# Substitutions in a minibinder against ClpS

The target was the ATP-dependent Clp protease adaptor ClpS: MPTPTLSYQPTTTLPGYSTTAPKPWQIEEDDVALLDAPQDPRQLIVYNDEVNTFDHVIRTLIDVCGHTAEQAEQCTLLIHYKGKCSVKLGSYDELVPRCSAIHDRGISADIE

The starting binder had 79 residues: SIKREVRAALVRIAERRAADSPRLFRKIMANLASFVDIAYHNYLLDAKEKGRPVTFESALAFLREFFEKFIDRQRALLQ

Backbone model:
């Protein structure tokens, strides 16, 4: 196993802490500047369907949305049990290619 | 804030559900921040969609459901 410190220290810190890695559904810090963030951040929503396995959805979220395995698992649970999950925030332009990549893998998604 | 209070309640749940396994507890706590960020964000979207007020009780009910499932999966993975 490579150094364990690299594998989980950047993504796991104390509660109420600043993370060392950007999270897919959080707006970058520059959205608080006087430049006015994109009007309303949009939501990339992934919907449950009966044909895609847990593992396929998890792999897709890692590859397309930059989730860690744990984040993808957490989102996949919400997709399965609540029918949908917001998996990434961003501008419309940022989300369109990700939404298309998810569609290409046979998974239902929309930008809201 | 409601989010902070719900996080504290989830800590107490993890303490009870993983009392028998310090390894499981550490794994749950290592993932608590991302769990809360994901699940609380989605709770807010759900509440807005349904036109329902944001309350501690409804937030906890929403997050606890998925937190207990997450714990069950982490326990199974440690087998």
């Amino acid at each position: 196993m490579p150094t364990p410190t690299l594998s989980y220290q950047p993504t796991t810190t104390l509660p109420g802490y600043s993370t060392t890695a950007p999270k897919p559904w959080q707006i970058e810090e520059d959205d608080v500047a006087l430049l006015d963030a994109p009007q309303d951040p949009r939501q990339l929503i992934v919907y449950n369907d009966e044909v895609n396995t847990f593992d396929h959805v998890i792999r897709t979220l890692i590859d397309v949305c930059g989730h860690t395995a744990e984040q993808a698992e957490q989102c996949t649970l919400l997709i399965h049990y609540k029918g949908k999950c917001s998996v990434k925030l961003g501008s419309y332009d940022e989300l369109v290619p990700r939404c298309s990549a998810i569609h290409d893998r046979g998974i239902s998604a929309d930008i809201e | 804030s409601i989010k902070r209070e719900v996080r504290a309640a989830l800590v107490r749940i993890a303490e009870r559900r993983a009392a028998d396994s310090p390894r499981l507890f550490r794994k749950i706590m290592a993932n608590l921040a991302s769990f809360v960020d994901i699940a609380y964000h989605n709770y807010l979207l759900d509440a807005k969609e349904k036109g329902r007020p944001v309350t501690f009780e409804s937030a906890l009910a929403f997050l606890r459901e998925f937190f207990e499932k997450f714990i069950d999966r982490q326990r199974a993975l440690l087998q």

The site combined a helical surface of ClpS, including F54 and the stretch from E70 to K82, with neighbouring strand residues Q43, K84, C85, S86 and L89. Binder helix 2 ran from the helical surface across to the strands, while helix 3 lay along target F54, E73, L77, L78, Y81 and K82.

All structures and binding outcomes here came from computation, with nothing measured. Each variant was compared with the parent, meaning the best design at that point.

## The middle of helix 2 and the face of helix 3

Applied to the parent, I38Q was predicted to disfavor binding. The isoleucine on helix 2 had nestled among target W25, Q71, Q74 and C75. Glutamine kept only C75, and binder H41 lost target L89. A polar amide probably suited this niche less well than a branched hydrocarbon.

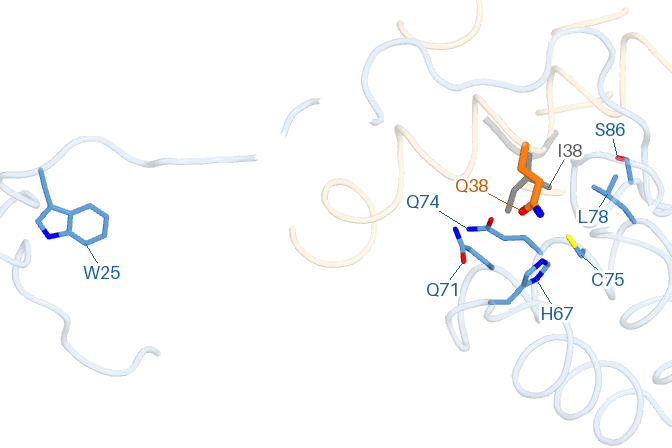
I38Q, with the old side chain in gray, the new one in orange and target residues, including W25, Q71, Q74 and C75, in blue. Only one of the repeated predictions is pictured each time, with dashes for its possible hydrogen bonds; the discussion ignores those that don't recur across predictions.

With R73A, modelled recognition of the target deteriorated. The arginine on helix 3 had lain against target F54, E73 and L77 and formed a salt bridge with E73. Alanine merely grazed E73, suggesting that this position needed a side chain long enough to reach the patch.

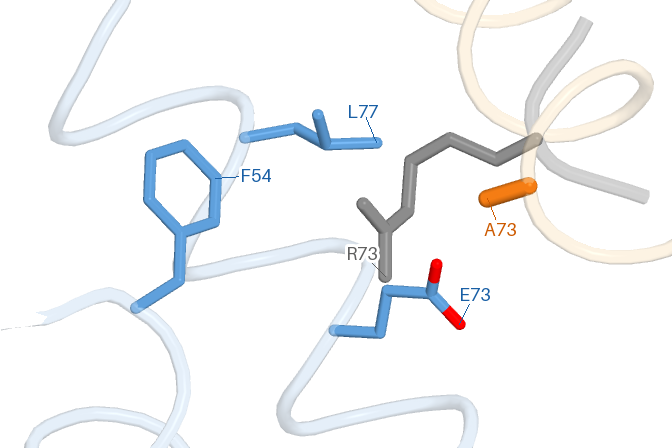
R73A beside target F54, E73 and L77.

Carrying K69W, the binder was expected to bind less strongly. Tryptophan met target Y81 from helix 3, as lysine had, but the pose shifted. Binder F35 and F70 lost target Q74, and binder F66 lost target K82. Making room for the bulky indole seemed to cost packing elsewhere.

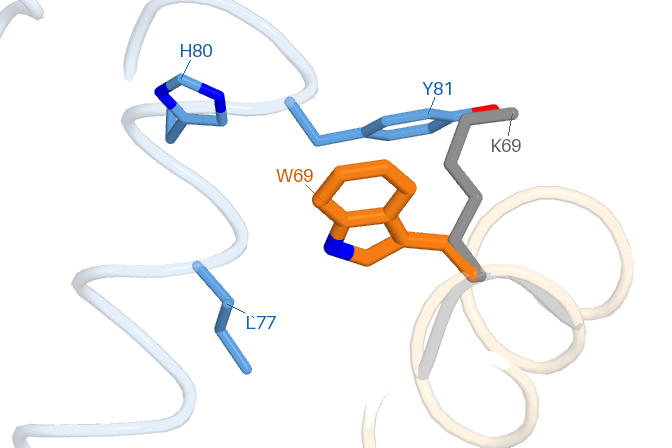
K69W near target L77, H80 and Y81, with the old binder laid onto the new pose.

Following I38V, the binder was predicted to hold the target less tightly. Valine, one carbon smaller, replaced isoleucine's packing with glancing contacts to target Q74, C75, L78 and C85, and binder H41 again lost target L89. Taken with I38Q, this suggested that both reach and nonpolar character mattered.

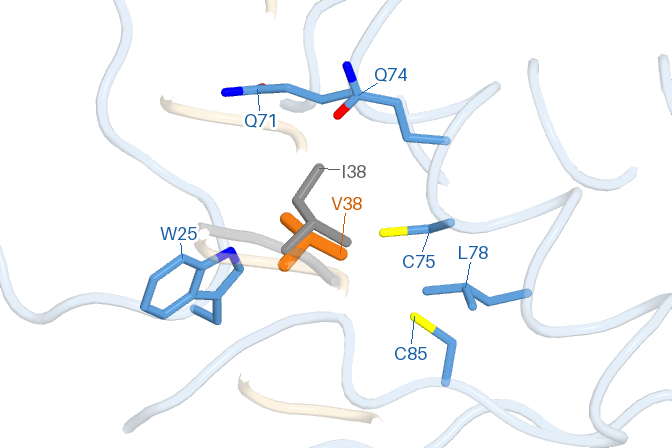
I38V among target W25, Q71, Q74, C75, L78 and C85.

N42F gave a far poorer predicted binder than the parent. The asparagine on helix 2 had rested against target L78 and C85 and hydrogen-bonded to the backbone of S86. The variant could not be placed reliably, so its contacts were unknown, but a phenyl ring cannot make that bond and may have been too large. The starting design remained the parent.

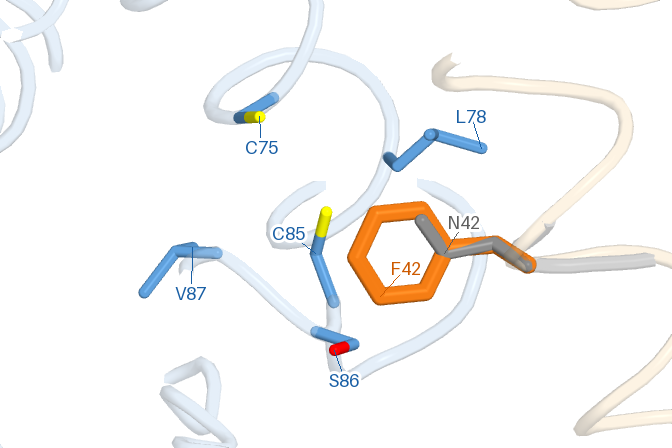
N42F laid onto the earlier design's pose, near target L78, C85 and S86.

## The early turns of helix 2 and the Y81 edge

A33D was computed to favor binding and was carried forward. Alanine on helix 2 had only brushed target K23, and aspartate only brushed target Y8 in a shifted pose. Such faint contacts did not explain the gain.

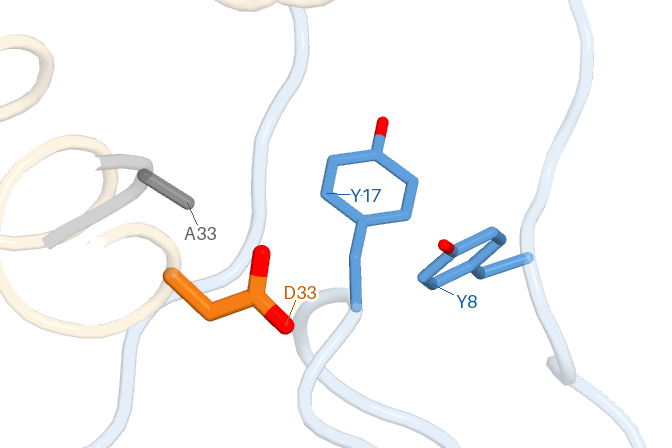
A33D with target Y8 and Y17.

When K69P was made, predicted recognition deteriorated sharply. In the new parent, lysine touched target L77 and Y81. Proline kept only Y81, the pose moved, and binder F66 lost target L77. Proline lacks the backbone NH used in helical hydrogen bonding, so distortion of helix 3 was a plausible cause.

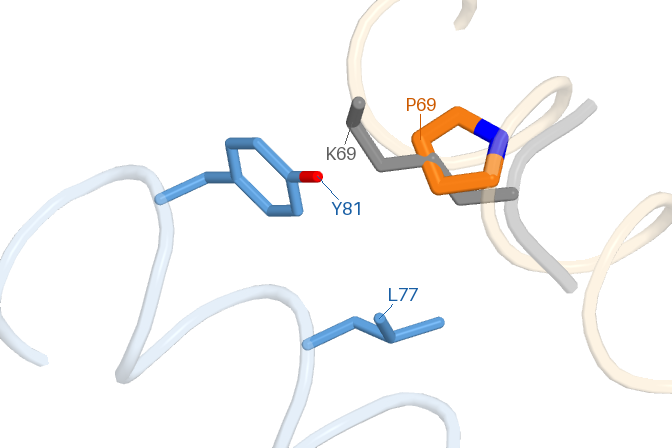
K69P beside target L77 and Y81.

With S34N, the binder was expected to bind much less strongly. Both side chains contacted target Q71 from helix 2, but the binder shifted and its R73 lost target F54. There may have been too little room for the larger amide, although the contacts alone did not account for so large a drop.

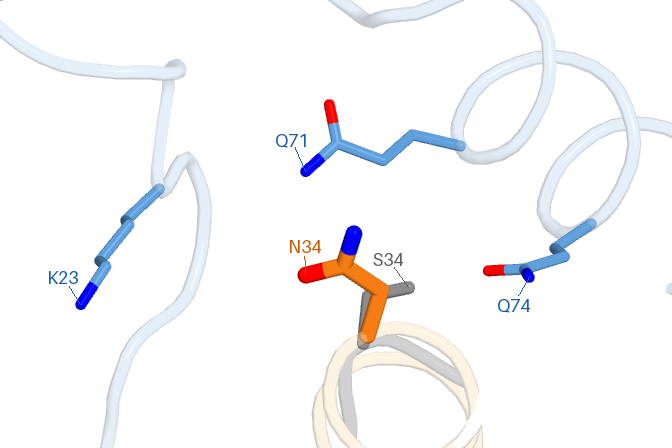
S34N near target K23, Q71 and Q74.

## The aromatic positions of helix 3 and the strand edge

Following R73Y, the binder was predicted to bind more tightly, and this variant became the parent. Tyrosine retained arginine's contacts with target F54 and E73 in an adjusted pose, while giving up the salt bridge. A broad ring apparently covered this patch well enough that a charge pair was unnecessary.

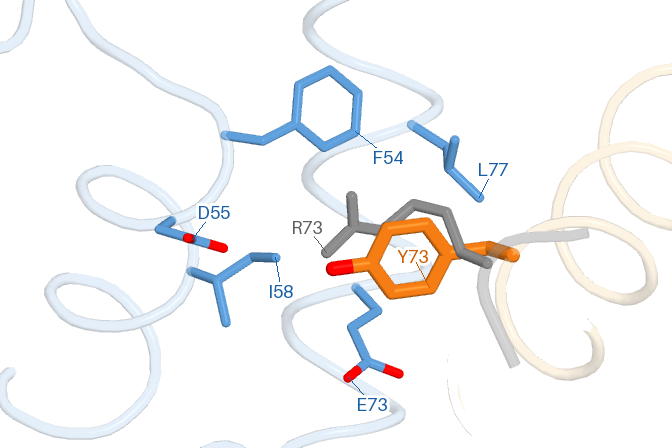
R73Y with target F54, I58, E73 and L77.

F70Y was modelled as on par with the parent and was not kept. Phenylalanine on helix 3 had contacted target E70, Q74 and L77. Tyrosine lost E70 but added a hydrogen bond to Q74. As the pose moved, binder N31 and F35 gained backbone hydrogen bonds with that same glutamine, and binder Y73 reached target L77. The new bonds may only have repaid the cost of taking polar groups out of water.

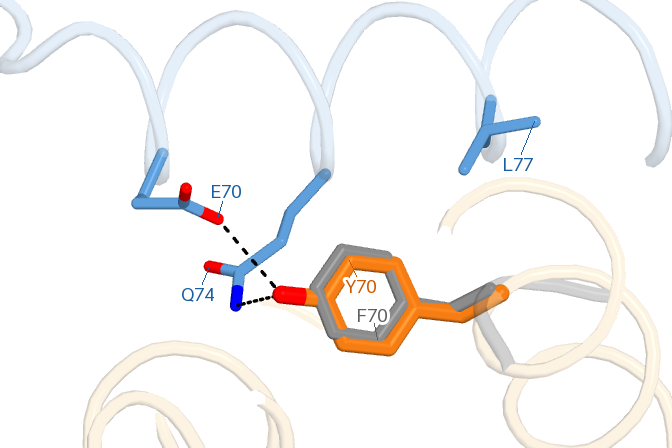
F70Y near target E70, Q74 and L77, with the old binder laid onto the new pose.

Applied to the parent, L45F was predicted to disfavor binding heavily. Leucine on helix 2 had only skimmed target Q43 and S86, whereas phenylalanine pressed against Q43 and I45. In the altered pose, binder H41 gained a hydrogen bond to target S86 and binder Y73 met target L77. However, binder K27 lost its salt bridge to target E70, binder F35 lost target Q74, and binder E49 approached the like-charged target E112. Those costs probably outweighed the added packing.

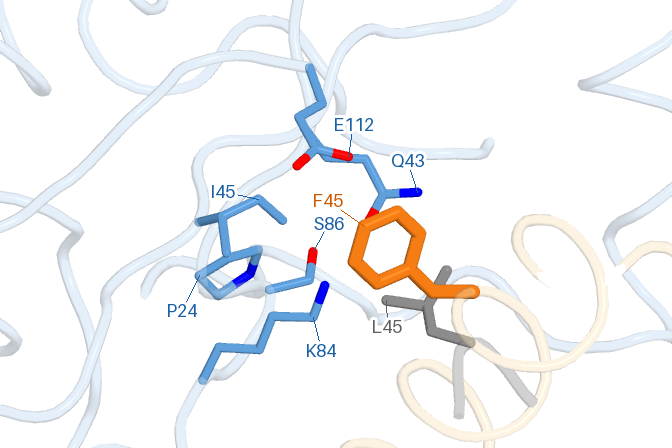
L45F among target Q43, I45, K84, S86 and E112.

With Y73F, computed recognition continued essentially unaltered, so tyrosine stayed. Phenylalanine kept target F54 and E73 and added Y8, while binder I38 picked up target W25 as the pose shifted. The tyrosine hydroxyl therefore seemed dispensable.

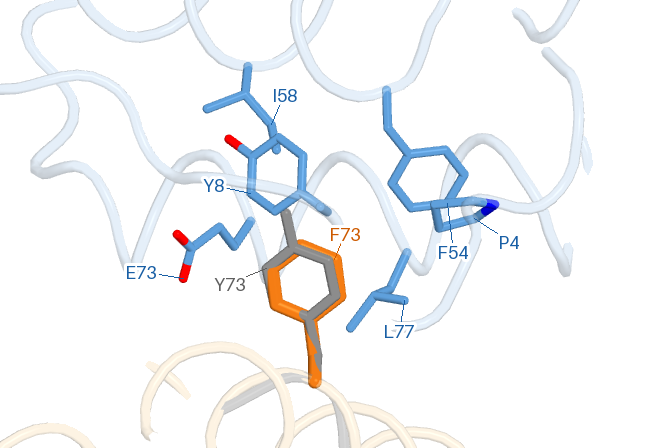
Y73F near target Y8, F54 and E73, with the old binder laid onto the new pose.

Given F66I, the binder was expected to bind more strongly, and the substitution was carried forward. Phenylalanine on helix 3 had touched target L77, L78, Y81 and K82. Isoleucine kept all but Y81, and the binder resettled with a backbone hydrogen bond between its N31 and target Q74. A smaller aliphatic side chain may have fitted the leucine surface better and let the helices seat more favorably.

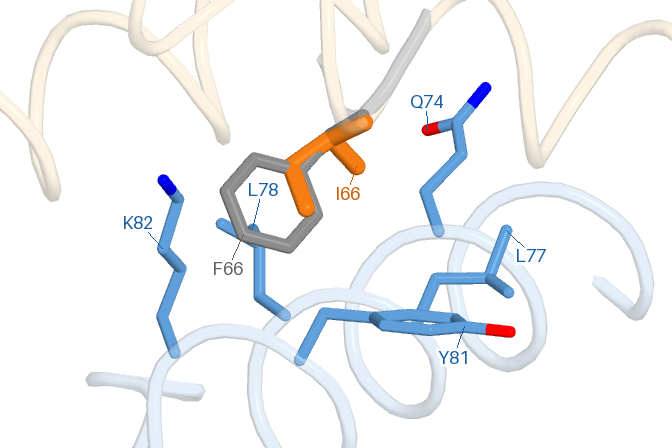
F66I near target L77, L78, Y81 and K82, with the old binder laid onto the new pose.

Following K69H, predicted binding was about as tight as the parent's, and lysine was retained. Histidine preserved the contacts with target L77 and Y81 and added a hydrogen bond to Y81. That bond may have been worth little in competition with water.

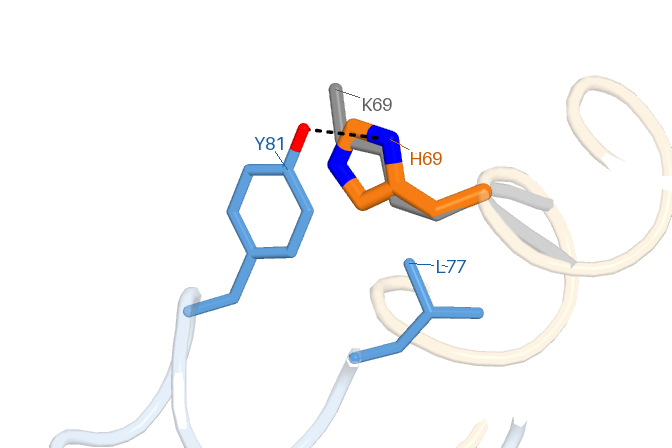
K69H beside target L77 and Y81, with the old binder laid onto the new pose.

## The polar residues of helix 2 and the F54 patch

D37I gave a binder predicted to be level with the parent and was not adopted. Aspartate had paired with target K23 in the starting design, but by now it had no stable partner. Isoleucine found none either, consistent with a position at the margin of the interface.

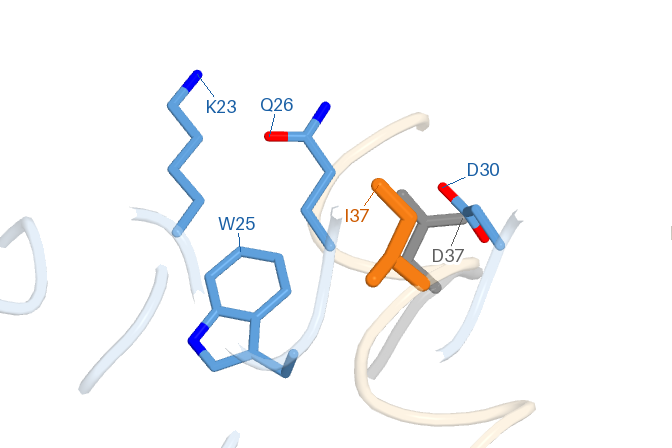
D37I with target K23, W25, Q26 and D30.

D37Q was computed to be binding-neutral, so aspartate remained. Glutamine reached target Y17 where aspartate had no lasting contact, but without evident benefit. Charged, nonpolar and neutral polar side chains had thus fared alike here.

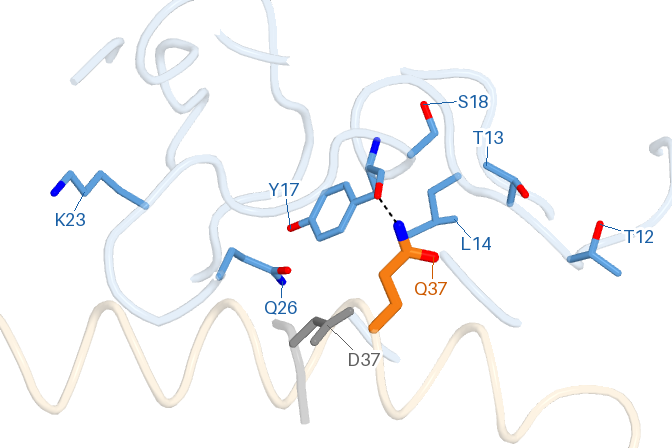
D37Q near target L14, Y17, S18 and K23.

When H41N was made, modelled recognition hardly changed, and the parent stood. Asparagine kept histidine's hydrogen bond to target Q43 but lost the contact with L89. This suggested that a smaller polar side chain could serve and that touching L89 was optional.

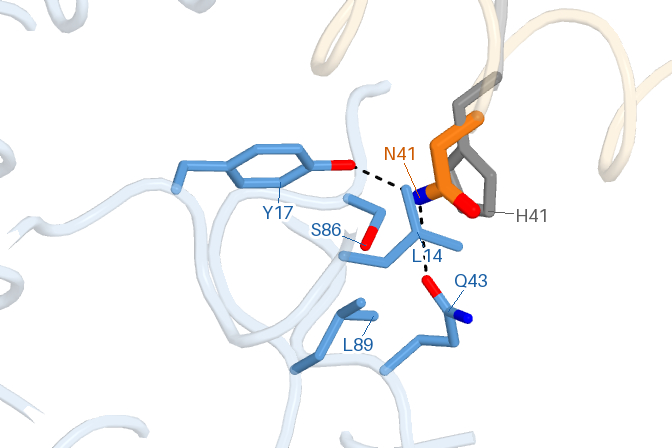
H41N beside target Q43, S86 and L89.

Carrying N42H, the binder was expected to bind far less strongly. Asparagine had fitted against target C85 and S86 and bonded to the S86 backbone. Histidine kept only C85, the pose moved, and binder H41 lost target L89. Since both rings tried here fared badly, the site probably depended on the size and hydrogen-bonding geometry of the small amide. A strand backbone has little freedom to adjust to a new partner.

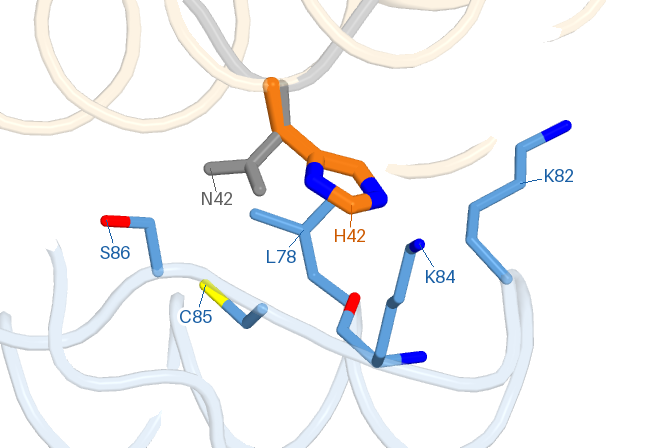
N42H among target L78, K84, C85 and S86.

Following Y73R, the binder was predicted to bind about as tightly as the parent, and tyrosine was kept. Arginine held target F54 and E73, reached L77 and restored the salt bridge, while binder F70 gained contact with target E73. Tyrosine's earlier advantage was thus no longer evident with F66I present, suggesting that the preference depended on how the rest of helix 3 sat.

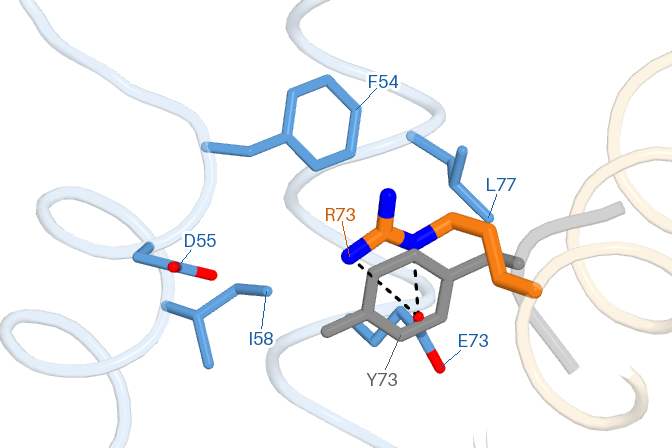
Y73R with target F54, I58, E73 and L77.

## The whole interface

The best design overall carried A33D/F66I/R73Y and was predicted to bind far better than the start, with a confidently modelled interface. Its sequence was: SIKREVRAALVRIAERRAADSPRLFRKIMANLDSFVDIAYHNYLLDAKEKGRPVTFESALAFLREIFEKFIDYQRALLQ

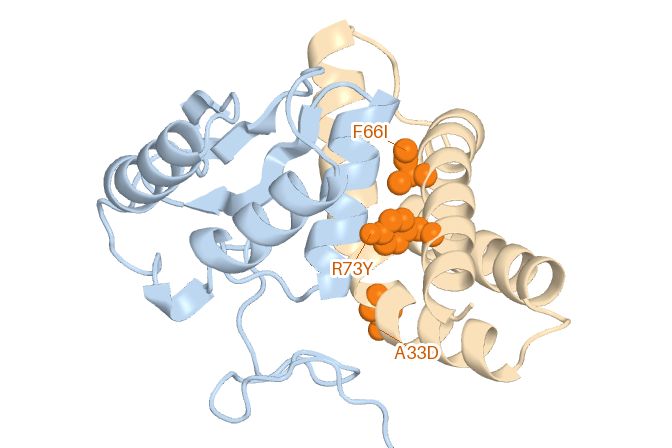
The final complex, with the target in pale blue, the binder in pale orange and the side chains of A33D/F66I/R73Y as orange spheres.

On binder helix 2, the predictions favored a close fit: a small serine at 34, which ended up hydrogen-bonded to target Q74, isoleucine at 38 against target Q71 and C75, and asparagine at 42 bonded to the target S86 backbone. Histidine or asparagine at 41 could partner target Q43. Aspartate was preferred to alanine at 33 for unclear reasons, and position 37 was tolerant.

On helix 3, they favored isoleucine over phenylalanine at 66 against target L77 and L78, and a large side chain at 73, aromatic or arginine, over target F54 and E73. Lysine or histidine served at 69, and phenylalanine or tyrosine at 70. Salt bridges from binder K27, E49 and E65 to target E70, K84 and K82, respectively, flanked the final interface, though no variant tested them directly.

The changes to avoid, by these predictions, were rings at binder position 42, phenylalanine at 45, asparagine at 34, proline or tryptophan at 69, alanine at 73, and a shorter or polar residue at 38. Extra contacts alone often brought no predicted gain, so each substitution was best judged by its effect on the seating of both helices.